The target is a bacterial protein containing a DUF2442 domain. The site in question is a patch of loops and short helices that mixes aromatic, aliphatic and acidic side chains, and the binder designed against it was a 123-residue nanobody.

Target sequence: MIYVTKVQVVGPNSLLLTYNDGLVKPVNLRRMLWGEIFEHLRDLDYFAQVQLNEWTVYWPNGADFAPEFLYQMEPEPSPLVKA

Starting nanobody: EVQLVESGGRLVRTGGSLRLSCAASGFISIIKVVGWFRQAPGKEREVVAAIFTIDGSTTHASFVKGRFTISRDNAKNTVYLQMNSLKPEDTAVYYCAAARYTGGLGPEFYDYWGQGTQVTVSS

This is the structural model for those sequences.
Amino acid sequence: MIYVTKVQVVGPNSLLLTYNDGLVKPVNLRRMLWGEIFEHLRDLDYFAQVQLNEWTVYWPNGADFAPEFLYQMEPEPSPLVKA
Amino acid sequence: EVQLVESGGRLVRTGGSLRLSCAASGFISIIKVVGWFRQAPGKEREVVAAIFTIDGSTTHASFVKGRFTISRDNAKNTVYLQMNSLKPEDTAVYYCAAARYTGGLGPEFYDYWGQGTQVTVSS
């Protein structure tokens, strides 16, 4: 049983997610925004309204994702930041 | 503990119309999306249309181009797929599926599945 414990917006349609097992992983949701319920998420101000419930991320209009799906997504490549 | 039963599949001619039904029963309060999928022989199961329970909004795959319409009757816990202007390439087994979450396109996002109903479109 995997669930999300922390969310940060880190880019256009990108979230940094922390899970109950301690994994921290950036995911890009741009290609997952299928359907009318997800069209508002293409607006960056609306995307930034993401919330967390006991299990996963959601938005005010009810859009959400299964925590297991987010866990299994390939991480978004991040450019190496200079230390 | 959610049961989905499709009905309405049959043989129709090219250009014809057909309405599929999906009756839901059991613990349906957890369902956030009902979708129609289809699978032709030798092909992957693909999404046709979906309806979101929170607001009744719908989405349709681009390949149906307004020919198919998903709808619902909440009093009967039933979701429909109206299929118009049918083509031989629409021949497939059509499945009703239900999901506990709203995000995702493919069949891997759906938790509950019906047994399927055969639609055959002849020339």
């Amino acid at each position: 049983m995997i669930y999300v414990t922390k969310v940060q917006v880190v880019g256009p349609n990108s979230l940094l997610l922390t899970y109950n097992d301690g994994l921290v992983k950036p995911v890009n949701l741009r290609r997952m925004l299928w359907g009318e319920i997800f069209e508002h998420l293409r607006d960056l101000d609306y995307f930034a309204q993401v919330q967390l419930n006991e299990w996963t991320v959601y938005w005010p209009n009810g859009a959400d994702f299964a925590p297991e799906f987010l866990y299994q997504m390939e991480p978004e490549p991040s450019p190496l930041v200079k230390a | 503990e959610v049961q989905l039963v499709e009905s309405g599949g049959r043989l129709v001619r090219t250009g014809g119309s057909l309405r599929l039904s999906c009756a839901a029963s059991g613990f349906i309060s957890i369902i956030k999306v009902v979708g129609w999928f289809r699978q032709a022989p030798g092909k992957e199961r693909e999404v046709v249309a979906a309806i979101f329970t929170i607001d009744g909004s719908t989405t349709h795959a681009s390949f149906v181009k307004g020919r198919f319409t998903i709808s619902r009757d909440n009093a009967k816990n039933t979701v429909y797929l109206q299929m118009n202007s049918l083509k031989p390439e629409d021949t497939a087994v059509y499945y009703c599926a239900a999901a506990r979450y709203t995000g995702g396109l493919g069949p891997e996002f759906y938790d509950y599945w019906g047994q399927g109903t055969q639609v055959t479109v002849s020339s």

All structures and binding outcomes here are computed predictions, not measurements. Residues are numbered sequentially along each chain, not by an antibody scheme.

In the starting model, the nanobody's Val47, Ala50, Thr59 and Leu105 gathered around target Trp34, while Phe52 in CDR2 lay against target Ile37. Target Asp64 formed a salt bridge with the binder's Lys32 and hydrogen bonds with Thr102 and Gly103 in CDR3. That loop also set Tyr101 against target Thr56 and the stretch from Asp64 to Pro67, and Phe109 against target Phe69. Each mutant was built from, and compared with, the best design so far, called the incumbent.

The first change was G103Y+G104Q, and the predicted outcome was a steep decline in binding. Gly103 had shared a backbone hydrogen bond with target Asp64, while Gly104 only grazed target Trp34 and Phe65. The mutant could not be placed reliably on the target. Glycine permits tight turns and close backbone approaches, so bulky replacements may have distorted or crowded this part of CDR3.

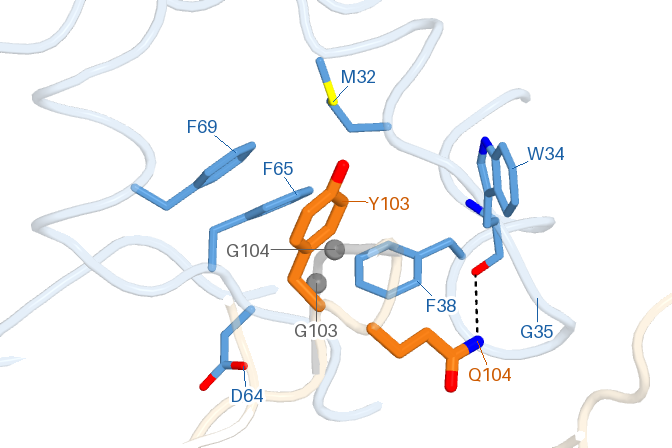
G103Y+G104Q near target Trp34, Asp64 and Phe65, with old side chains in gray, new ones in orange and target residues in blue. Here and below, any dashes link polar atoms that lie close in one sampled model; some don't hold up in repeat predictions, and the text doesn't count them.

Predicted binding after F52L+G103V was far weaker. No dependable pose emerged to show whether leucine kept the contact between Phe52 and target Ile37. Valine branches right beside the backbone and may have hindered the approach of position 103 to target Asp64, though the two edits cannot be separated.

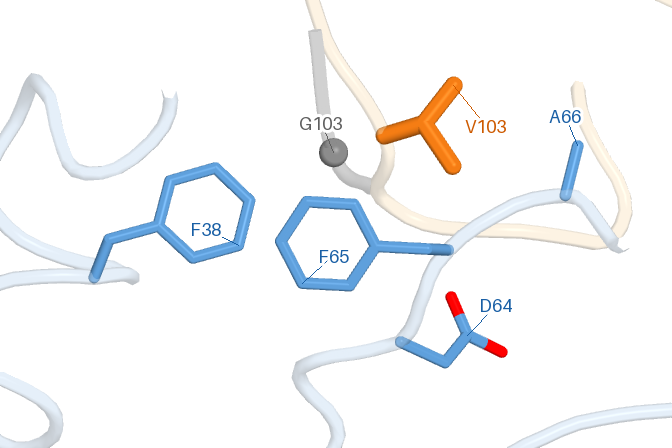
G103V beside target Phe38, Asp64, Phe65 and Ala66.

The F52L+T102H mutant showed poorer computed binding. Thr102 had been doing double duty, resting against target Ile37 and Phe38 while hydrogen-bonding to both the side chain and backbone of Asp64. Threonine's methyl and hydroxyl groups suit such a mixed surface. A histidine ring may fit less well, but the mutant's position was too uncertain to confirm this.

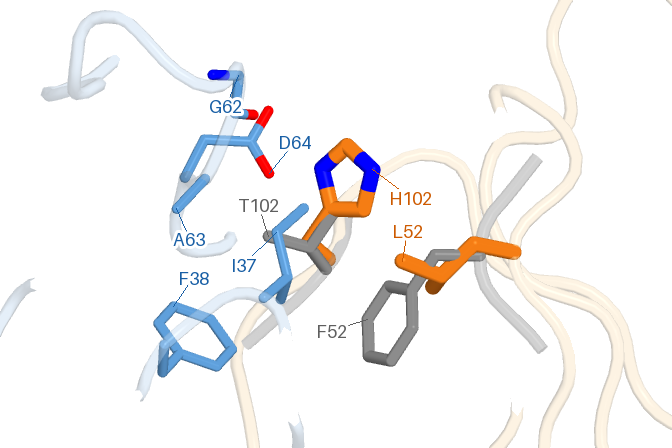
F52L+T102H with target Ile37, Phe38 and Asp64.

The S57N+T102R mutant was predicted to underperform the incumbent by a wide margin. Ser57 in CDR2 had only brushed target Glu36 and Ile37, which makes the swap of compact Thr102 for a long arginine the likelier cause. A positive charge near target Asp64 might look attractive, yet no convincing complex resulted.

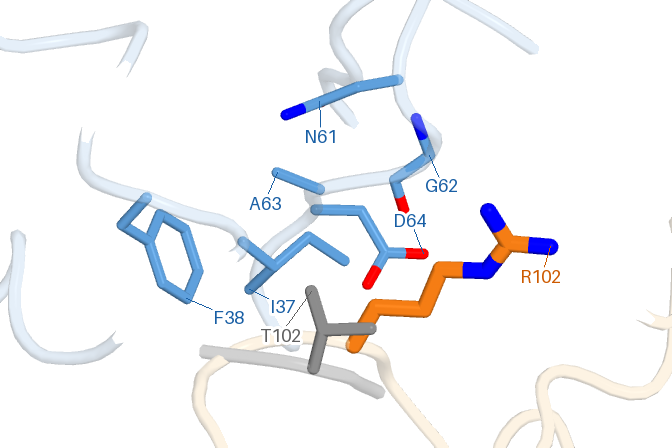
T102R among target Ile37, Phe38, Asn61 and Asp64.

Expected affinity after T102F+P107E stood far below that of the incumbent. Pro107 had made no steady contact with the target, and the mutant found no trustworthy pose. Phenylalanine at 102 adds bulk and lacks the hydroxyl that bonded to target Asp64, either of which could have mattered.

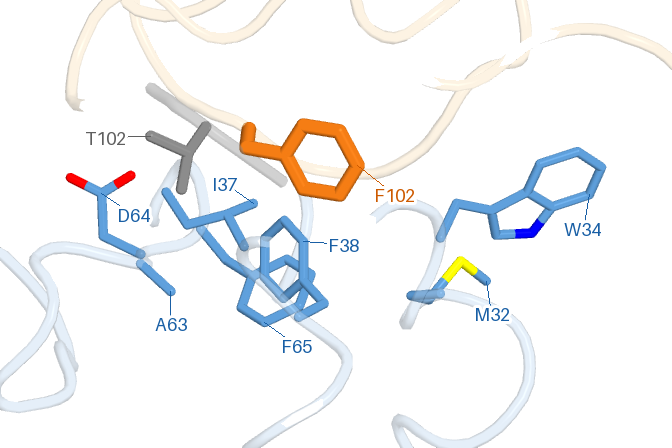
T102F with target Trp34, Ile37, Phe38 and Asp64.

The I54L+T102N change was roughly neutral for predicted binding. Asn102 stayed against target Ile37 and Phe38 and still bonded to Asp64, but exchanged the bond to that residue's backbone for one to the backbone of Gly62. In CDR2, Leu54 settled onto target Ile37, which isoleucine had only skimmed. New hydrogen bonds linked binder Thr59 to target Trp34 and binder Gly103 to target Ala66, and Phe109 reached target Glu68. A small polar residue thus seemed tolerable at 102, but the extra contacts brought no clear gain, and the starting design remained the incumbent.

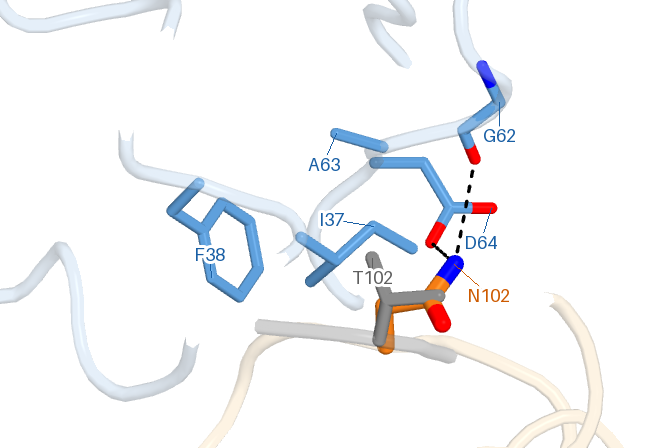
T102N beside target Ile37, Phe38, Gly62 and Asp64.

With Y101W+L105I, the modelled outcome was a decline in binding. Trp101 kept most of the tyrosine's contacts and reached target Trp55, but no longer lay against Asp64. Ile105 touched target Trp34 as leucine had. The larger ring may have fitted less snugly, or the different branching at 105 may have carried a cost.

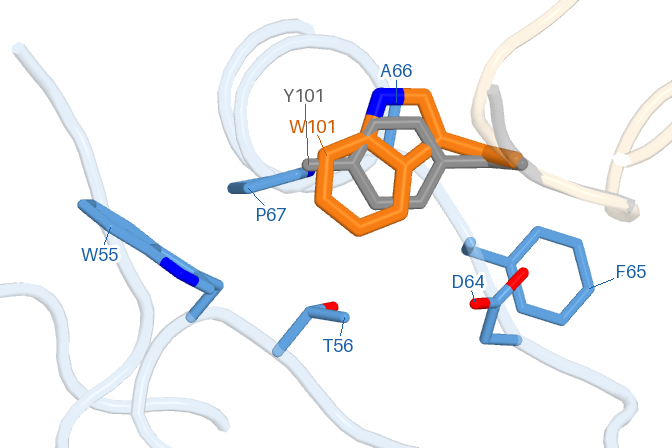
Y101W with target Trp55, Thr56, Asp64 and Pro67.

Binding after I28T+G104P was predicted to be stronger. Position 28 in CDR1 had no steady target contact before or after. Pro104, however, rested on target Phe69 where glycine had hardly touched anything, and neighbouring Gly103 gained a backbone hydrogen bond with target Ala66. Proline offers a nonpolar ring and restricts the backbone, so it plausibly both added packing and steadied the loop. Both edits were carried forward.

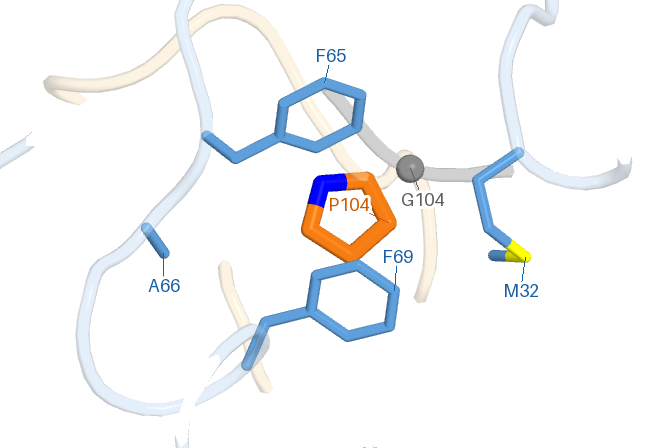
G104P near target Met32, Phe65, Ala66 and Phe69.

The T58S+T102H mutant showed much poorer predicted binding. Position 58 in CDR2 merely grazed target Glu36 in either form. His102 kept the packing against target Ile37, Phe38 and Ala63 and also pressed on Asp64, while a hydrogen bond moved from the backbone of Asp64 to that of Gly62. Asparagine had made the same shift with no clear penalty, so the contacts do not readily explain the drop. Crowding by the ring is one possibility.

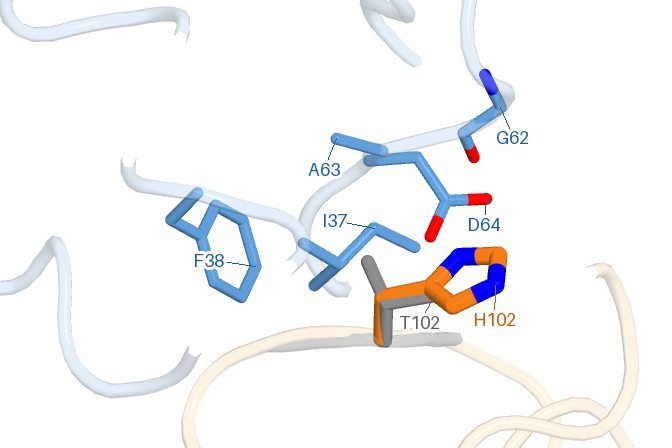
T102H among target Ile37, Phe38, Gly62, Ala63 and Asp64.

In computed binding, Y101R+P104G fell well short of the incumbent. It removed both the aromatic ring lying along target Asp64 to Pro67 and the proline touching target Phe69. No reliable pose remained, perhaps because two flexible residues could not hold the shape of CDR3.

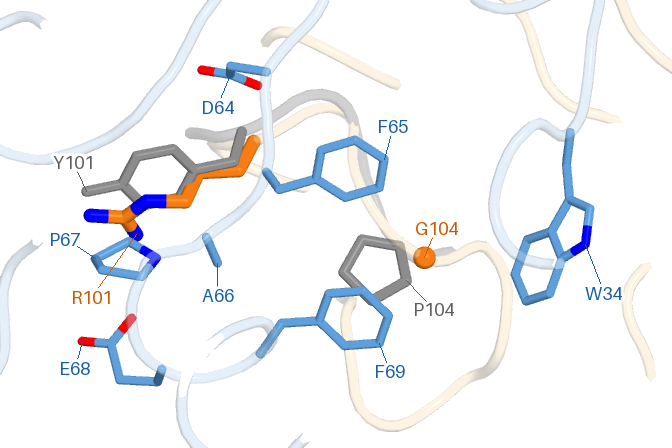
Y101R+P104G with target Trp34 and the stretch from Asp64 to Phe69.

Predicted affinity after D55L+F109Y was far below the incumbent's. Asp55 in CDR2 had lightly touched target Ile37, whereas Leu55 leaned on target Asn61. Tyr109 kept the contact with target Phe69. The contacts offer no clear cause, though the lost charge or a poorly accommodated hydroxyl could have contributed.

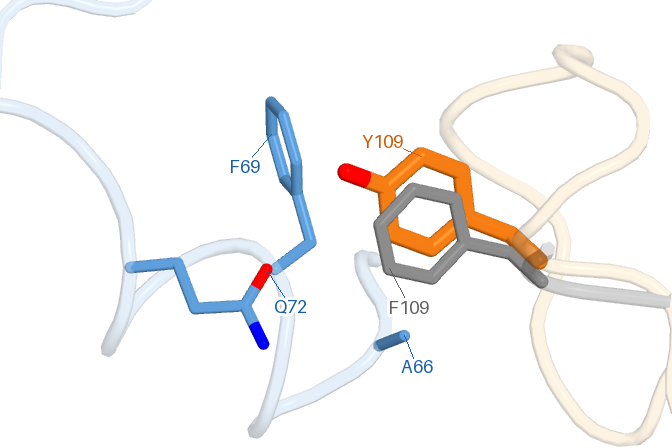
F109Y beside target Ala66, Phe69 and Gln72.

The V33T+Y110M change helped modelled binding. Neither position, in CDR1 and CDR3 respectively, had a steady target contact before or after, so direct interactions do not explain the gain. They adjoin the binder's Lys32 and Phe109 and may have influenced how those residues were presented. Both edits joined the incumbent.

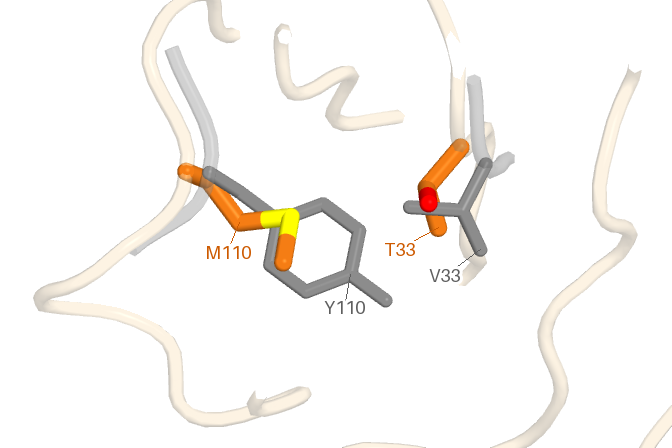
V33T+Y110M, with no target residue close enough to be drawn.

Next came F52Y+P104G, and the predicted result was a decline in binding. Tyr52 stayed on target Ile37 and added a hydrogen bond to the backbone of target Trp34. Gly104, though, only skimmed target Phe65 and Phe69. Gly103 lost its bond to target Ala66, and Thr102 lost its contact with target Ala63. A looser CDR3 may have outweighed whatever the new hydroxyl offered.

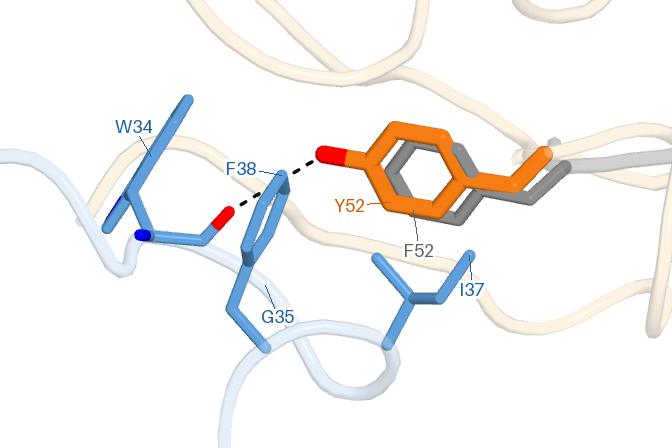
F52Y near target Trp34, Gly35, Ile37 and Phe38.

Computed binding after Y101R+T102H was much weaker. The edits replaced the tyrosine's broad packing surface and the threonine's compact hydrogen-bonding group, both of which had engaged target Asp64. The mutant could not be positioned with confidence, and each edit had already appeared in a poorer design.

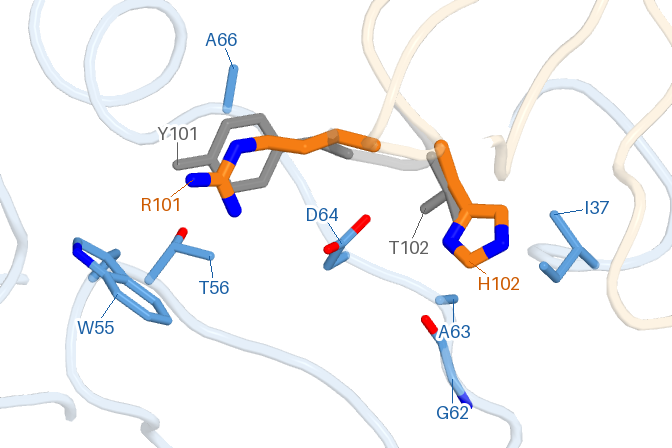
Y101R+T102H with target Ile37, Thr56, Asp64 and Ala66.

The F52I+G106S mutant showed far better predicted binding. Ile52 kept the contact with target Ile37, and Ser106, like the glycine before it, had no steady partner on the target. The gains appeared elsewhere: binder Thr58 formed a backbone hydrogen bond with target Glu36, Thr59 regained its packing against target Trp34, and Phe109 reached target Glu68. A smaller side chain at 52 may have let CDR2 sit closer, or serine may have steadied CDR3. Both edits were kept.

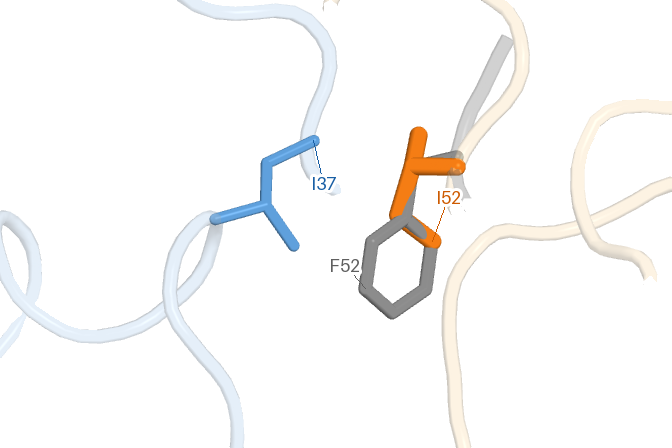
F52I beside target Ile37.

The T58Q+T59Y mutant was predicted to bind less well than the incumbent. Gln58 lost the hydrogen bonds that the threonine's backbone had made with target Glu36. Tyr59 still touched target Trp34 but no longer Gly35, and the framework residue Val47 came away from Trp34. The larger side chains may have pushed this strand off the target's loop.

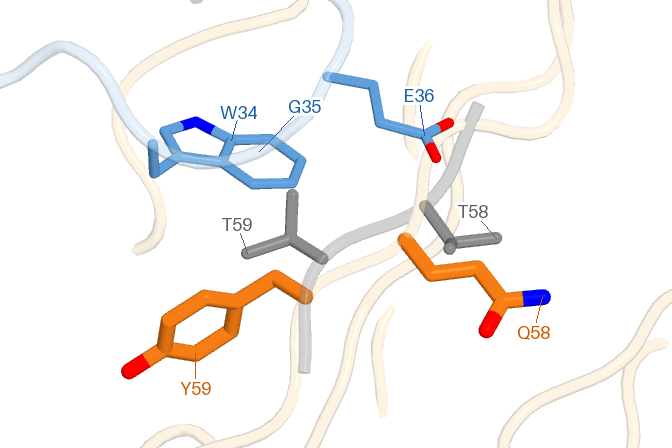
T58Q+T59Y with target Trp34, Gly35 and Glu36.

Expected affinity after P104G+L105G lay far below the incumbent's. The glycines had no side chains to replace the packing of Pro104 on target Phe69 or Leu105 on target Trp34. The backbone-to-backbone bonds with target Glu36 and Ala66 also vanished, as did the contact between Thr102 and target Ala63. Binder Ala50 picked up target Trp34 and Thr102 picked up target Phe38, apparently too little to compensate.

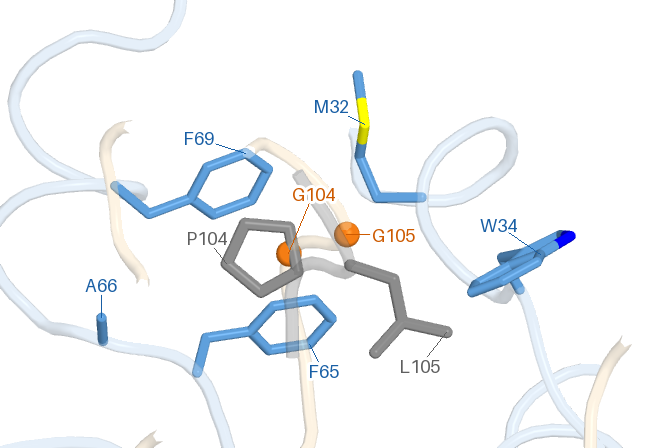
P104G+L105G near target Trp34, Phe65, Ala66 and Phe69.

The best design overall carried I28T+V33T+F52I+G104P+G106S+Y110M. It was predicted to bind far better than the starting nanobody, with a confidently modelled interface.

Final sequence: EVQLVESGGRLVRTGGSLRLSCAASGFTSIIKTVGWFRQAPGKEREVVAAIITIDGSTTHASFVKGRFTISRDNAKNTVYLQMNSLKPEDTAVYYCAAARYTGPLSPEFMDYWGQGTQVTVSS

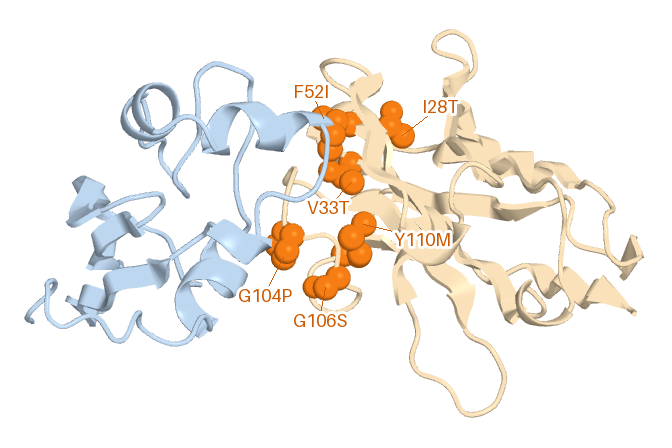
The whole final complex, with the target in pale blue, the binder in pale orange and side chains that differ from the start as orange spheres.

For this target, the predictions favor a CDR3 that runs closely along target Asp64 to Ala66 and bonds to its backbone. On the binder, that means tyrosine at 101, a small polar residue at 102 (threonine, or perhaps asparagine), glycine at 103 and proline at 104. Around this core, Leu105 and Val47 cover target Trp34, Phe109 joins the proline on target Phe69, and Lys32 pairs with target Asp64, although Val47 and Lys32 were never varied. In CDR2, the favored design has isoleucine at 52 against target Ile37 and compact threonines at 58 and 59 along target Trp34 to Glu36.

Because every edit came with a partner, these preferences for single positions are inferences. With that caveat, the predictions argue against large side chains at binder position 102, replacing Gly103, arginine or tryptophan at 101, added bulk at 58 and 59, and stripping 104 and 105 down to glycine.